The target is a putative 3-methyladenine DNA glycosylase from bacteria.

Target sequence: MVKSFPLPRSFYDRPTLTVARELIGARLVRILGGVKLVGLITETEAYIGEEDLACHAKAGLTKRTAPMYGPPGHAYVYFTYGNHWMLNAVTEKEGFPAAVLIRAIQPVEGTNVMAERRQGRDTFGPGKLTQAMGIAKSENNADLTESGSPLRIEAGIFVPDSSVTIGVRVGLNSVPEPWKSKPWRFLVKGHVIASRSLAKQSPTNQEIASSGKSPSSQ

Starting binder sequence: MDVFPESEENEKLSDDELLLKFIIKYREYLEEYVKAQGDNADDEKIAEKVEELNEEQTKAFEKRLEKRQ

Co-folded model of the target and the binder:
């Protein structure tokens, strides 16, 4: 069994785009009811500052956005209309509101529990992965850097740039330019990340075309 | 190959600082490795080698951190 340590606070206290890129391939770890769940992060998006009109911080410091302004390496978890919790990792220095949205994982440990929670459906979507891992309001503002935290991110596999697609963020149809088209989304190409831990899963849609076409909203 | 060799400077770092430095250096190594393969290389063979390197280097580094405790 490979033992890993949480990524340190200094990892998150870096430019948000750097963190978003480098979280690709990292291990998202959740301890749920005594069971360890692990997914490799396969898709991220960066949300940077009050000037980013796609970022919640455009509204400034509020009760909801307070985690984004806090110390880096904390979770920012919020509920979206009609369905799902969204998990973000807070980045950059305290006082500057920025975060990385975790949009997709490849399950690698505790896969039977995640599959049961998803009723056999996939985890490629920000609301899908949080349902799979039991991430909700109680995880908001959790310290991802604490040893033994039941929600944390650990070093995983390192994915080279040639294996990552950079594109526009998803679901920003109503957001004005230039923010709508910022290339602030990172996605692992196809089969580059292979599960090494357990039973193989059916292929899923992990690849986004490199033609520059915006992904449809989900 | 030892992508992140032991050194007097690295031994003075805390475990958190060492982990961050490893993450950065190993990523730089993989980028250079993939770049050096050029356009003629077999993409599937490159992906297999990258998976091997990831496993080997991560395990070696974790053992190194365990020895420091």
């Amino acid at each position: 069994m490979v033992k890993s340590f949480p990524l340190p606070r200094s990892f998150y206290d870096r430019p948000t785009l750097t963190v978003a890129r480098e979280l690709i391939g990292a291990r998202l770890v959740r301890i749920l009811g005594g069971v360890k769940l692990v997914g490799l992060i396969t898709e991220t998006e960066a949300y940077i500052g009050e000037e980013d009109l796609a970022c919640h911080a455009k509204a400034g410091l509020t009760k909801r956005t307070a985690p984004m302004y806090g110390p880096p390496g904390h979770a920012y978890v919020y509920f979206t209309y009609g369905n799902h919790w969204m998990l973000n990792a807070v980045t950059e220095k305290e006082g500057f509101p920025a975060a990385v949205l975790i949009r997709a994982i490849q399950p690698v440990e505790g896969t039977n529990v995640m599959a049961e929670r998803r009723q056999g459906r996939d985890t490629f979507g920000p609301g899908k992965l949080t349902q799979a891992m039991g991430i909700a309001k109680s995880e908001n503002n959790a310290d991802l850097t604490e040893s033994g935290s039941p929600l944390r991110i650990e070093a995983g596999i390192f994915v080279p740039d040639s294996s990552v697609t950079i594109g526009v963020r998803v679901g920003l149809n109503s957001v004005p330019e230039p923010w709508k088209s910022k290339p602030w989304r990172f996605l692992v190409k196809g089969h580059v990340i292979a599960s090494r831990s357990l039973a193989k899963q059916s292929p899923t849609n992990q690849e986004i075309a490199s033609s520059g076409k915006s992904p449809s909203s989900q | 190959m030892d992508v992140f060799p032991e050194s007097e400077e690295n031994e003075k770092l805390s475990d958190d600082e060492l982990l961050l430095k490893f993450i950065i250096k190993y990523r730089e190594y993989l980028e250079e490795y993939v770049k050096a393969q050029g356009d003629n290389a077999d993409d599937e063979k490159i992906a297999e080698k990258v998976e091997e390197l990831n496993e080997e280097q991560t395990k070696a580094f974790e053992k190194r951190l365990e020895k420091r405790q």

All structures and outcomes described here are model predictions, and none has been tested by experiment.

The first design, D16A/L20E/I23V/I24V, is predicted to underperform the parent, meaning the best binder so far. In helix 2, it removes one negative charge, puts another in place of a leucine and shortens two isoleucines. Neither binder has a reliable placement on the target, so contacts cannot explain the difference.

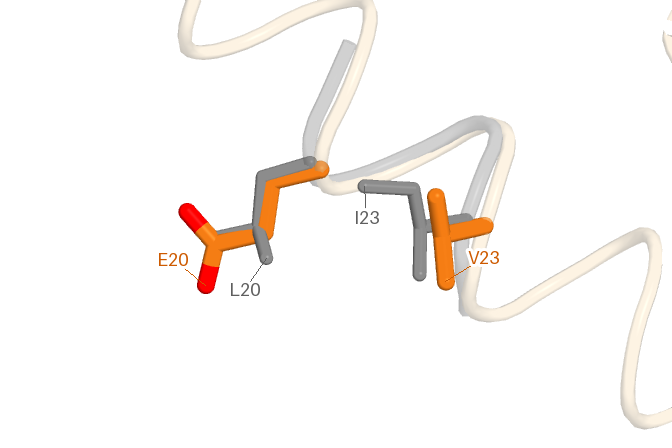
L20E and I23V, with the old binder laid onto the new pose and no target residue near enough to draw; close-ups show old side chains in gray, new ones in orange and target residues in blue. Dashes in these pictures mark polar contacts in a single prediction; the description keeps to bonds found in a majority of the models.

If E51Y/N54K/K59Q/Q69M is introduced, binding is expected to weaken. The swaps add an aromatic ring to helix 3, shift a lysine along it and put methionine at the binder's tail. The binding position remains uncertain, and the parent stays.

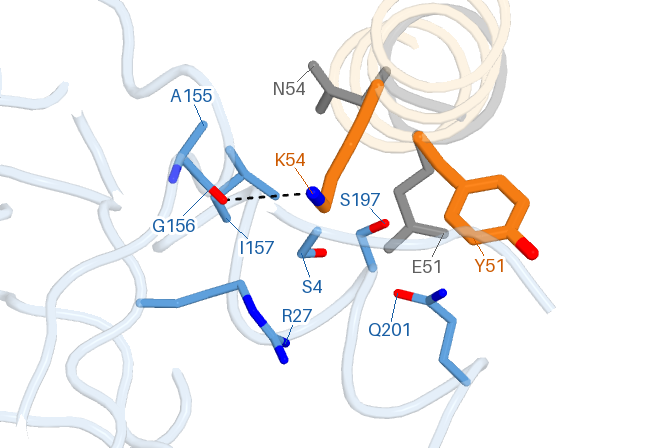
N54K and E51Y near target G156, I157 and S197, with the old binder laid onto the new pose.

On this prediction, L20I/I23L/R27A/T58S would make binding weaker. Two hydrophobic side chains in helix 2 change shape, R27 loses its long charged arm, and T58 in helix 3 loses a methyl group. With no settled pose, the loss cannot be traced to a contact.

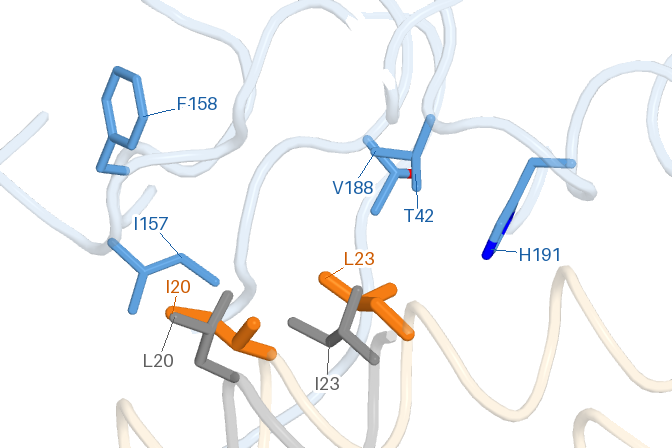
L20I and I23L near target I157, F158 and V188, with the old binder laid onto the new pose.

The R27E/E55Y/T58Y/E62T design is modelled to associate less readily than the parent. It reverses a charge in helix 2 and makes helix 3 more aromatic and less acidic, but still finds no definite site.

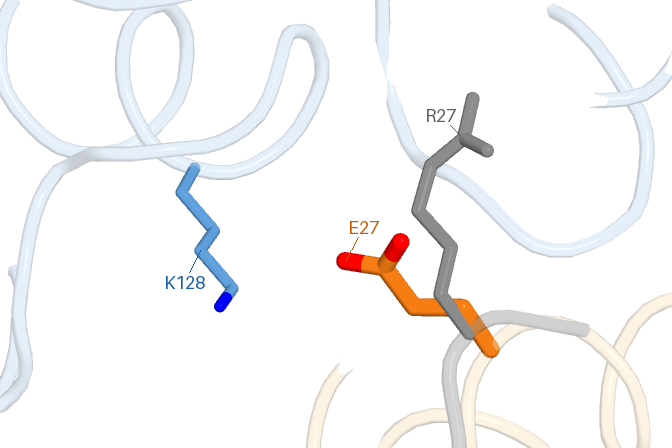
R27E near target K128, with the old binder laid onto the new pose.

With L20V/E62V, the binder is computed to fall short of the parent. Valine branches close to the backbone and suits helices less well than leucine or glutamate. That may contribute, though there is no dependable interface to inspect.

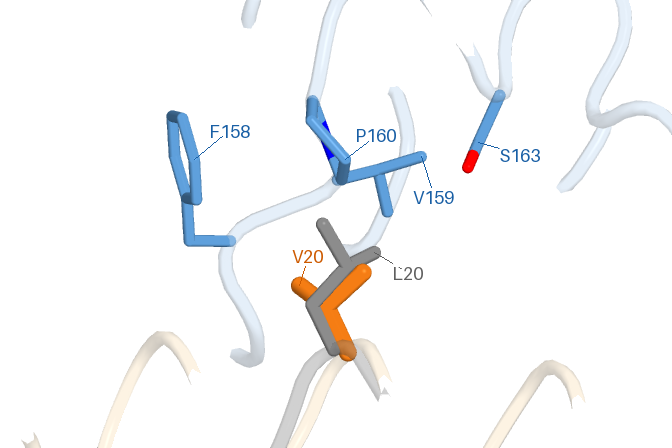
L20V near target F158, V159 and P160, with the old binder laid onto the new pose.

If the binder takes L20M/E31I/E51D/E55L, predicted binding weakens. Hydrophobic side chains replace a glutamate in each of helices 2 and 3, while position 20 becomes more flexible and position 51 shorter. The added nonpolar surface does not produce a clear pose.

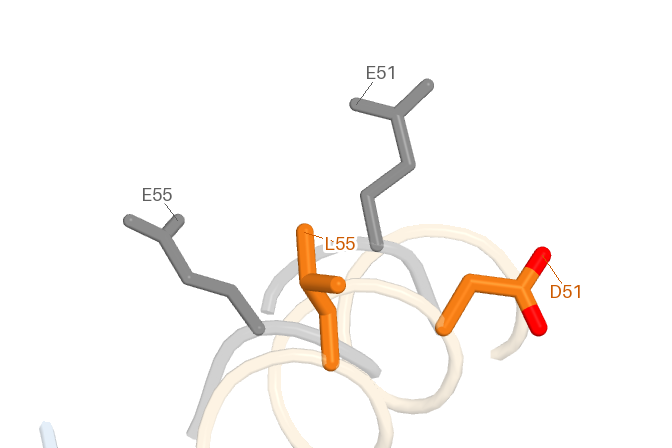
E51D and E55L, with the old binder laid onto the new pose and no target residue near enough to draw.

By the model's estimate, L19Y/F22I/R27H/V50D would make binding weaker. It rearranges the aromatic residues of helix 2, shortens position 27 and replaces a hydrophobic residue in helix 3 with an acid. Placement is again unresolved, so the starting sequence remains the parent.

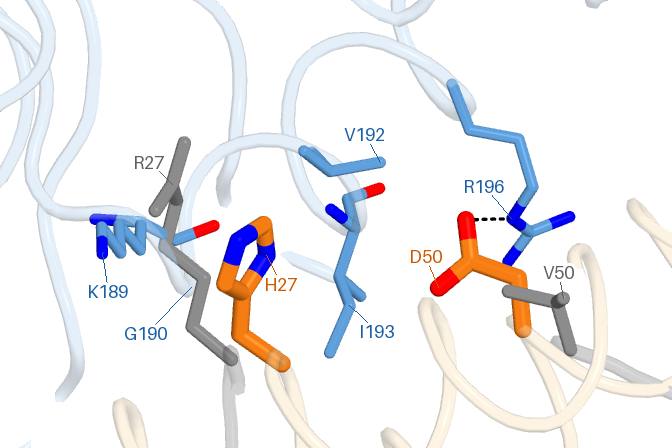
R27H and V50D near target K189, V192 and R196, with the old binder laid onto the new pose.

The E28K/N54Q design is predicted to associate far more readily than the parent, and it settles into a defined pose. Q54 in helix 3 hydrogen-bonds to the backbone of target G156 and F158 and rests against I157. Glutamine is one methylene longer than asparagine, which plausibly lets its amide reach this loop, where backbone groups are available as partners.

K28 in helix 2 makes no lasting target contact, although the charge reversal could help indirectly. The contacts point to Q54, but the swaps are not tested separately. Both are carried forward in the new parent.

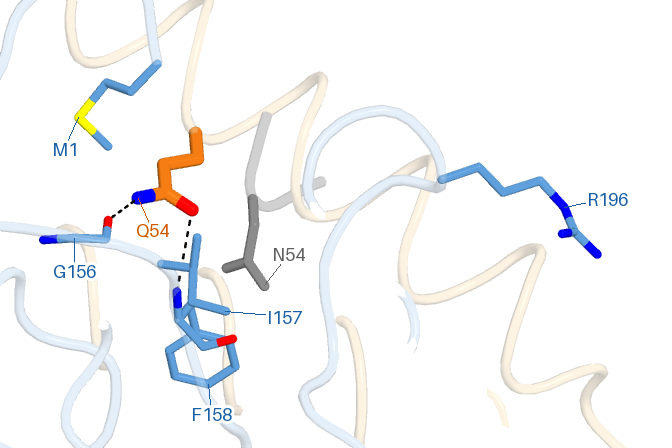
N54Q with target G156, I157 and F158, and nearby M1 and R196.

Carrying P5E/L19F/L20I/E62Y, the binder is predicted to underperform this parent. In helix 2, F19 keeps the leucine's contact with target P8 and adds L7, while I20 keeps target S10 and F11 but loses R14. In helix 3, Y62 retains target F5 and gives up K3. Binder position 5, in a loop, stays off the interface.

Elsewhere, binder E31 gains a salt bridge to target R21, but binder D16 loses its hydrogen bonds to target S10 and the R9 backbone. Reshaping the neighboring leucines may displace this polar anchor, at a cost the new contacts do not repay.

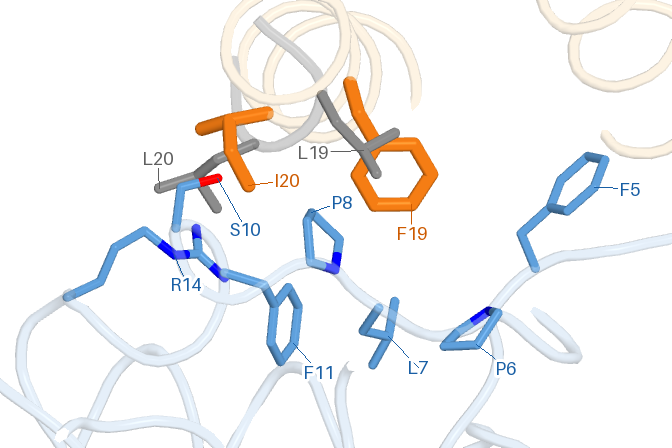
L20I and L19F with target L7, P8, S10, F11 and R14.

If L19F/L20F/E55Y/E62A is introduced, binding is expected to weaken greatly, and the pose becomes uncertain. In the parent, L19 and L20 lie against target P8, S10, F11 and R14, while E55 meets target V2 and E62 meets K3 and F5. Adjacent phenylalanines may be too bulky for the first patch, and alanine too short for the second.

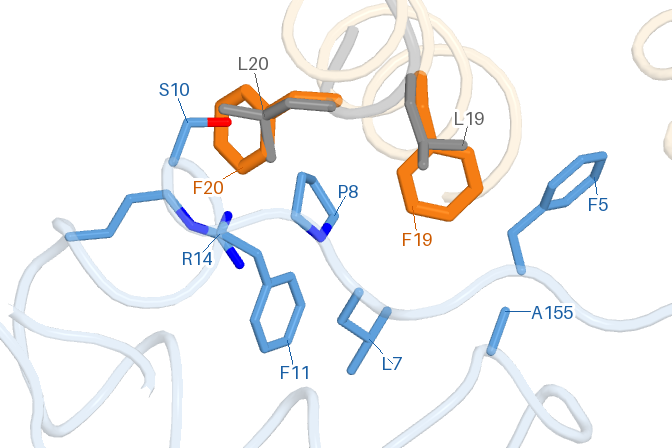
L20F and L19F near target P8, S10, F11 and R14, with the variant laid onto the earlier design's pose.

On this prediction, E44P/A60T would make binding much weaker. Neither helix 3 position holds a steady target contact before or after, so contacts do not explain the result. Proline and threonine can both alter a helix, which makes an indirect effect possible.

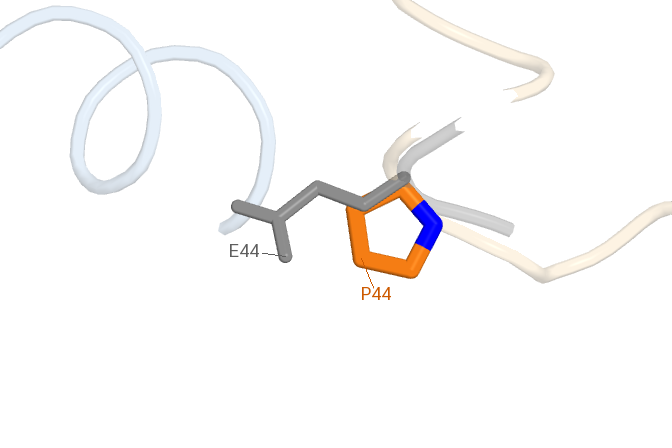
E44P, with the old binder laid onto the new pose and no target residue near enough to draw.

The D16N/L20F/E55R/F61I design is modelled to associate far less readily, with no reliable pose. Asparagine removes the charge from the group that hydrogen-bonds to target R9 and S10, and phenylalanine again enlarges position 20. The charge beside target V2 is reversed, and F61, which only grazes target F5, shrinks. Disruption around binder positions 16 and 20 is a reasonable but unisolated explanation.

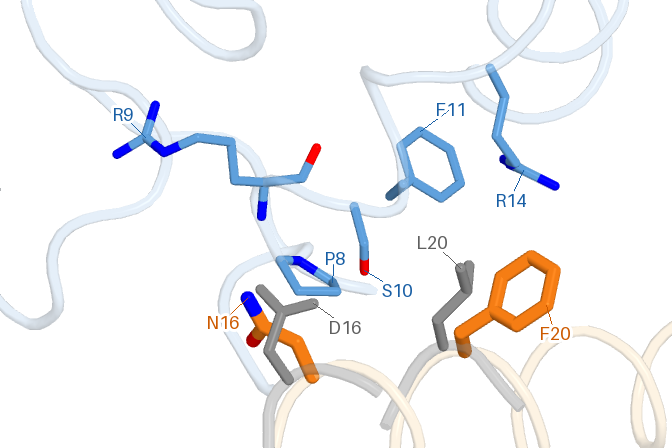
L20F and D16N near target P8, R9, S10 and F11, with the variant laid onto the earlier design's pose.

With E44P/Q54T, the binder is computed to perform far below the parent. P44 stays clear of the target. T54 merely brushes target M1, losing the glutamine's bonds to G156 and F158 and its contact with I157. Binder E62 also loses target K3. Threonine is polar but probably too short to reach the loop, though the proline may share responsibility.

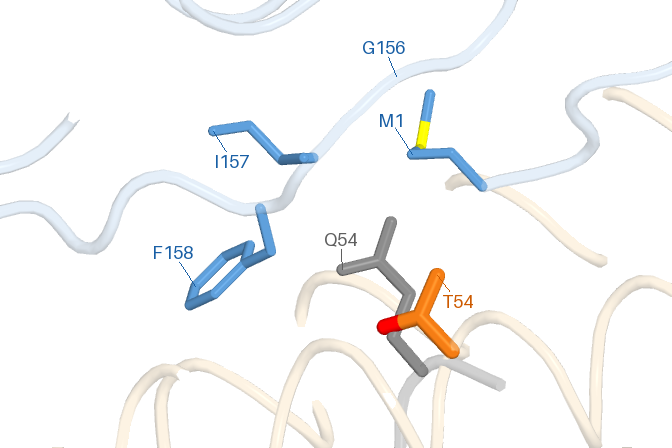
Q54T with target M1, G156, I157 and F158.

If the binder takes R27W/Q54Y, predicted binding weakens sharply and the defined pose disappears. The parent's R27 lies against target F158 and forms salt bridges with E22 and D161, despite the nearby positive charge of target R21. Tryptophan cannot form these bridges, and tyrosine lacks the amide that Q54 offers the loop backbone. Either loss could matter.

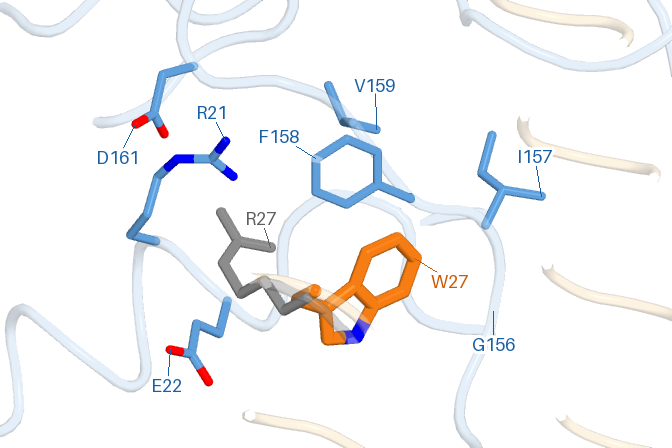
R27W near target R21, E22, F158 and D161, with the variant laid onto the earlier design's pose.

By the model's estimate, L20V/E31D/V34L/E48D would make binding much weaker, leaving its position unresolved. In helix 2 of the parent, E31 lies along target F158, P160 and D161, and hydrogen-bonds to the D161 backbone despite their like charges. Aspartate keeps the charge but may lack the reach. Leucine may crowd target P160, where V34 sits, and valine offers target F11 less surface than L20. E48 in helix 3 has only a marginal contact with target R196 to lose.

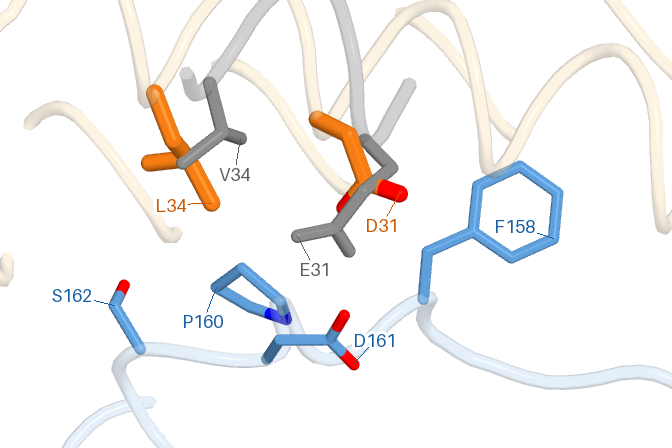
E31D and V34L with target F158, P160, D161 and S162.

The L20S/R27I/E55G/E62D design is predicted to associate far less readily and has no trustworthy pose. Every swap shortens an interface side chain. Serine removes hydrophobic surface from beside target F11, isoleucine cannot pair with target E22 or D161, and glycine and aspartate offer less to target V2, K3 and F5. The losses probably accumulate.

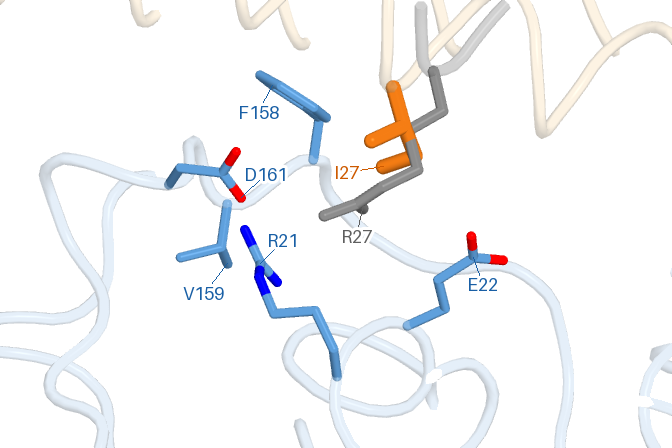
R27I near target R21, E22, F158 and D161, with the variant laid onto the earlier design's pose.

Carrying Q54T/E55G, the binder is predicted to underperform the parent by a wide margin, and its placement becomes uncertain. Glycine removes the side chain touching target V2 and may loosen helix 3. Threonine at 54 now accompanies a large loss with two different partners, which supports a need for glutamine's reach without proving it.

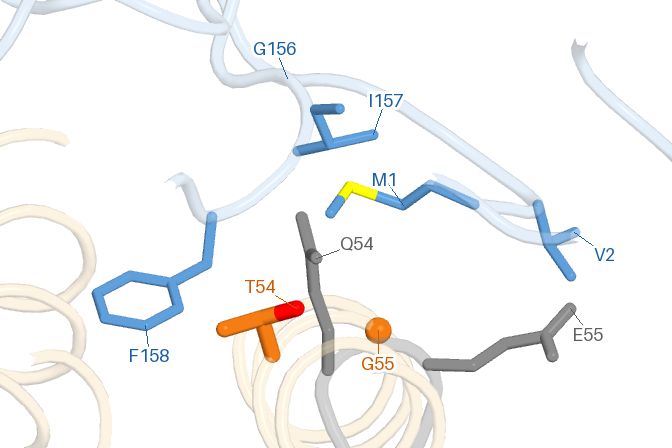
Q54T and E55G near target V2, G156, I157 and F158, with the variant laid onto the earlier design's pose.

If Y26E/D39N/E44P/K59E is introduced, binding is expected to improve. In a binder loop, N39 makes a contact with target S162 that aspartate did not, perhaps because a neutral amide is more comfortable near the acidic target D161. E26 in helix 2 and P44 in helix 3 remain off the interface. Position 59 loses its contact with target V2, and binder V50 loses target F158.

The contacts explain this gain only in part, and no single swap can be credited. All four are kept, including E44P, so that proline is tolerable in this context despite appearing in two much poorer designs.

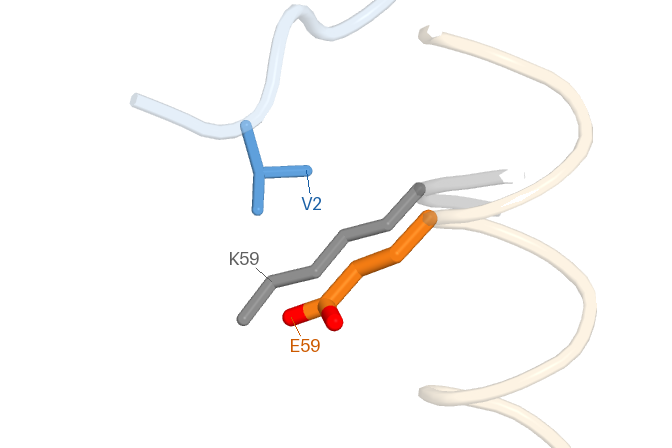
K59E with target V2.

This is the best design overall. It combines E28K/N54Q with Y26E/D39N/E44P/K59E, has a confidently modelled interface and is predicted to bind far better than the start.

Final binder sequence: MDVFPESEENEKLSDDELLLKFIIKERKYLEEYVKAQGNNADDPKIAEKVEELQEEQTEAFEKRLEKRQ

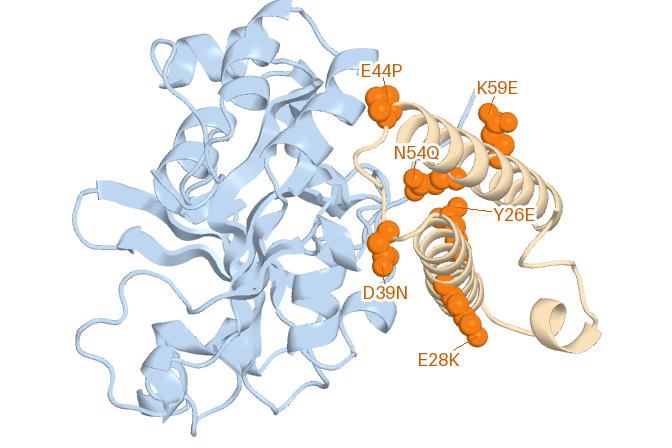
The final complex, with the target pale blue, the binder pale orange and side chains that differ from the start shown as orange spheres.

The predictions favor a binder that spans the target's N-terminal region and its G156 to S162 stretch. Along that stretch, they favor glutamine at binder position 54 to bond with the loop backbone, and glutamate at 31 to reach the backbone of target D161. Hydrophobic L30 and V34 cover target F158 and P160, and neutral N39 meets S162. A long positive side chain at 27 lies against target F158 and pairs with E22.

In the N-terminal region, they favor aspartate at binder position 16 to hydrogen-bond with target R9 and S10, and leucines at 19 and 20 against target P8, S10, F11 and R14. From helix 3, the long side chain of E62 lies along target V2, K3 and F5, with L65 adding hydrophobic cover on F5.

They disfavor shortening positions 20, 27, 31, 54 and 62, placing aromatic rings at 19, 20, 27 or 54, and putting glycine at 55. Because every design combines swaps, these preferences are inferences, and the best supported is a side chain at 54 with the length and amide needed to reach the target's loop backbone.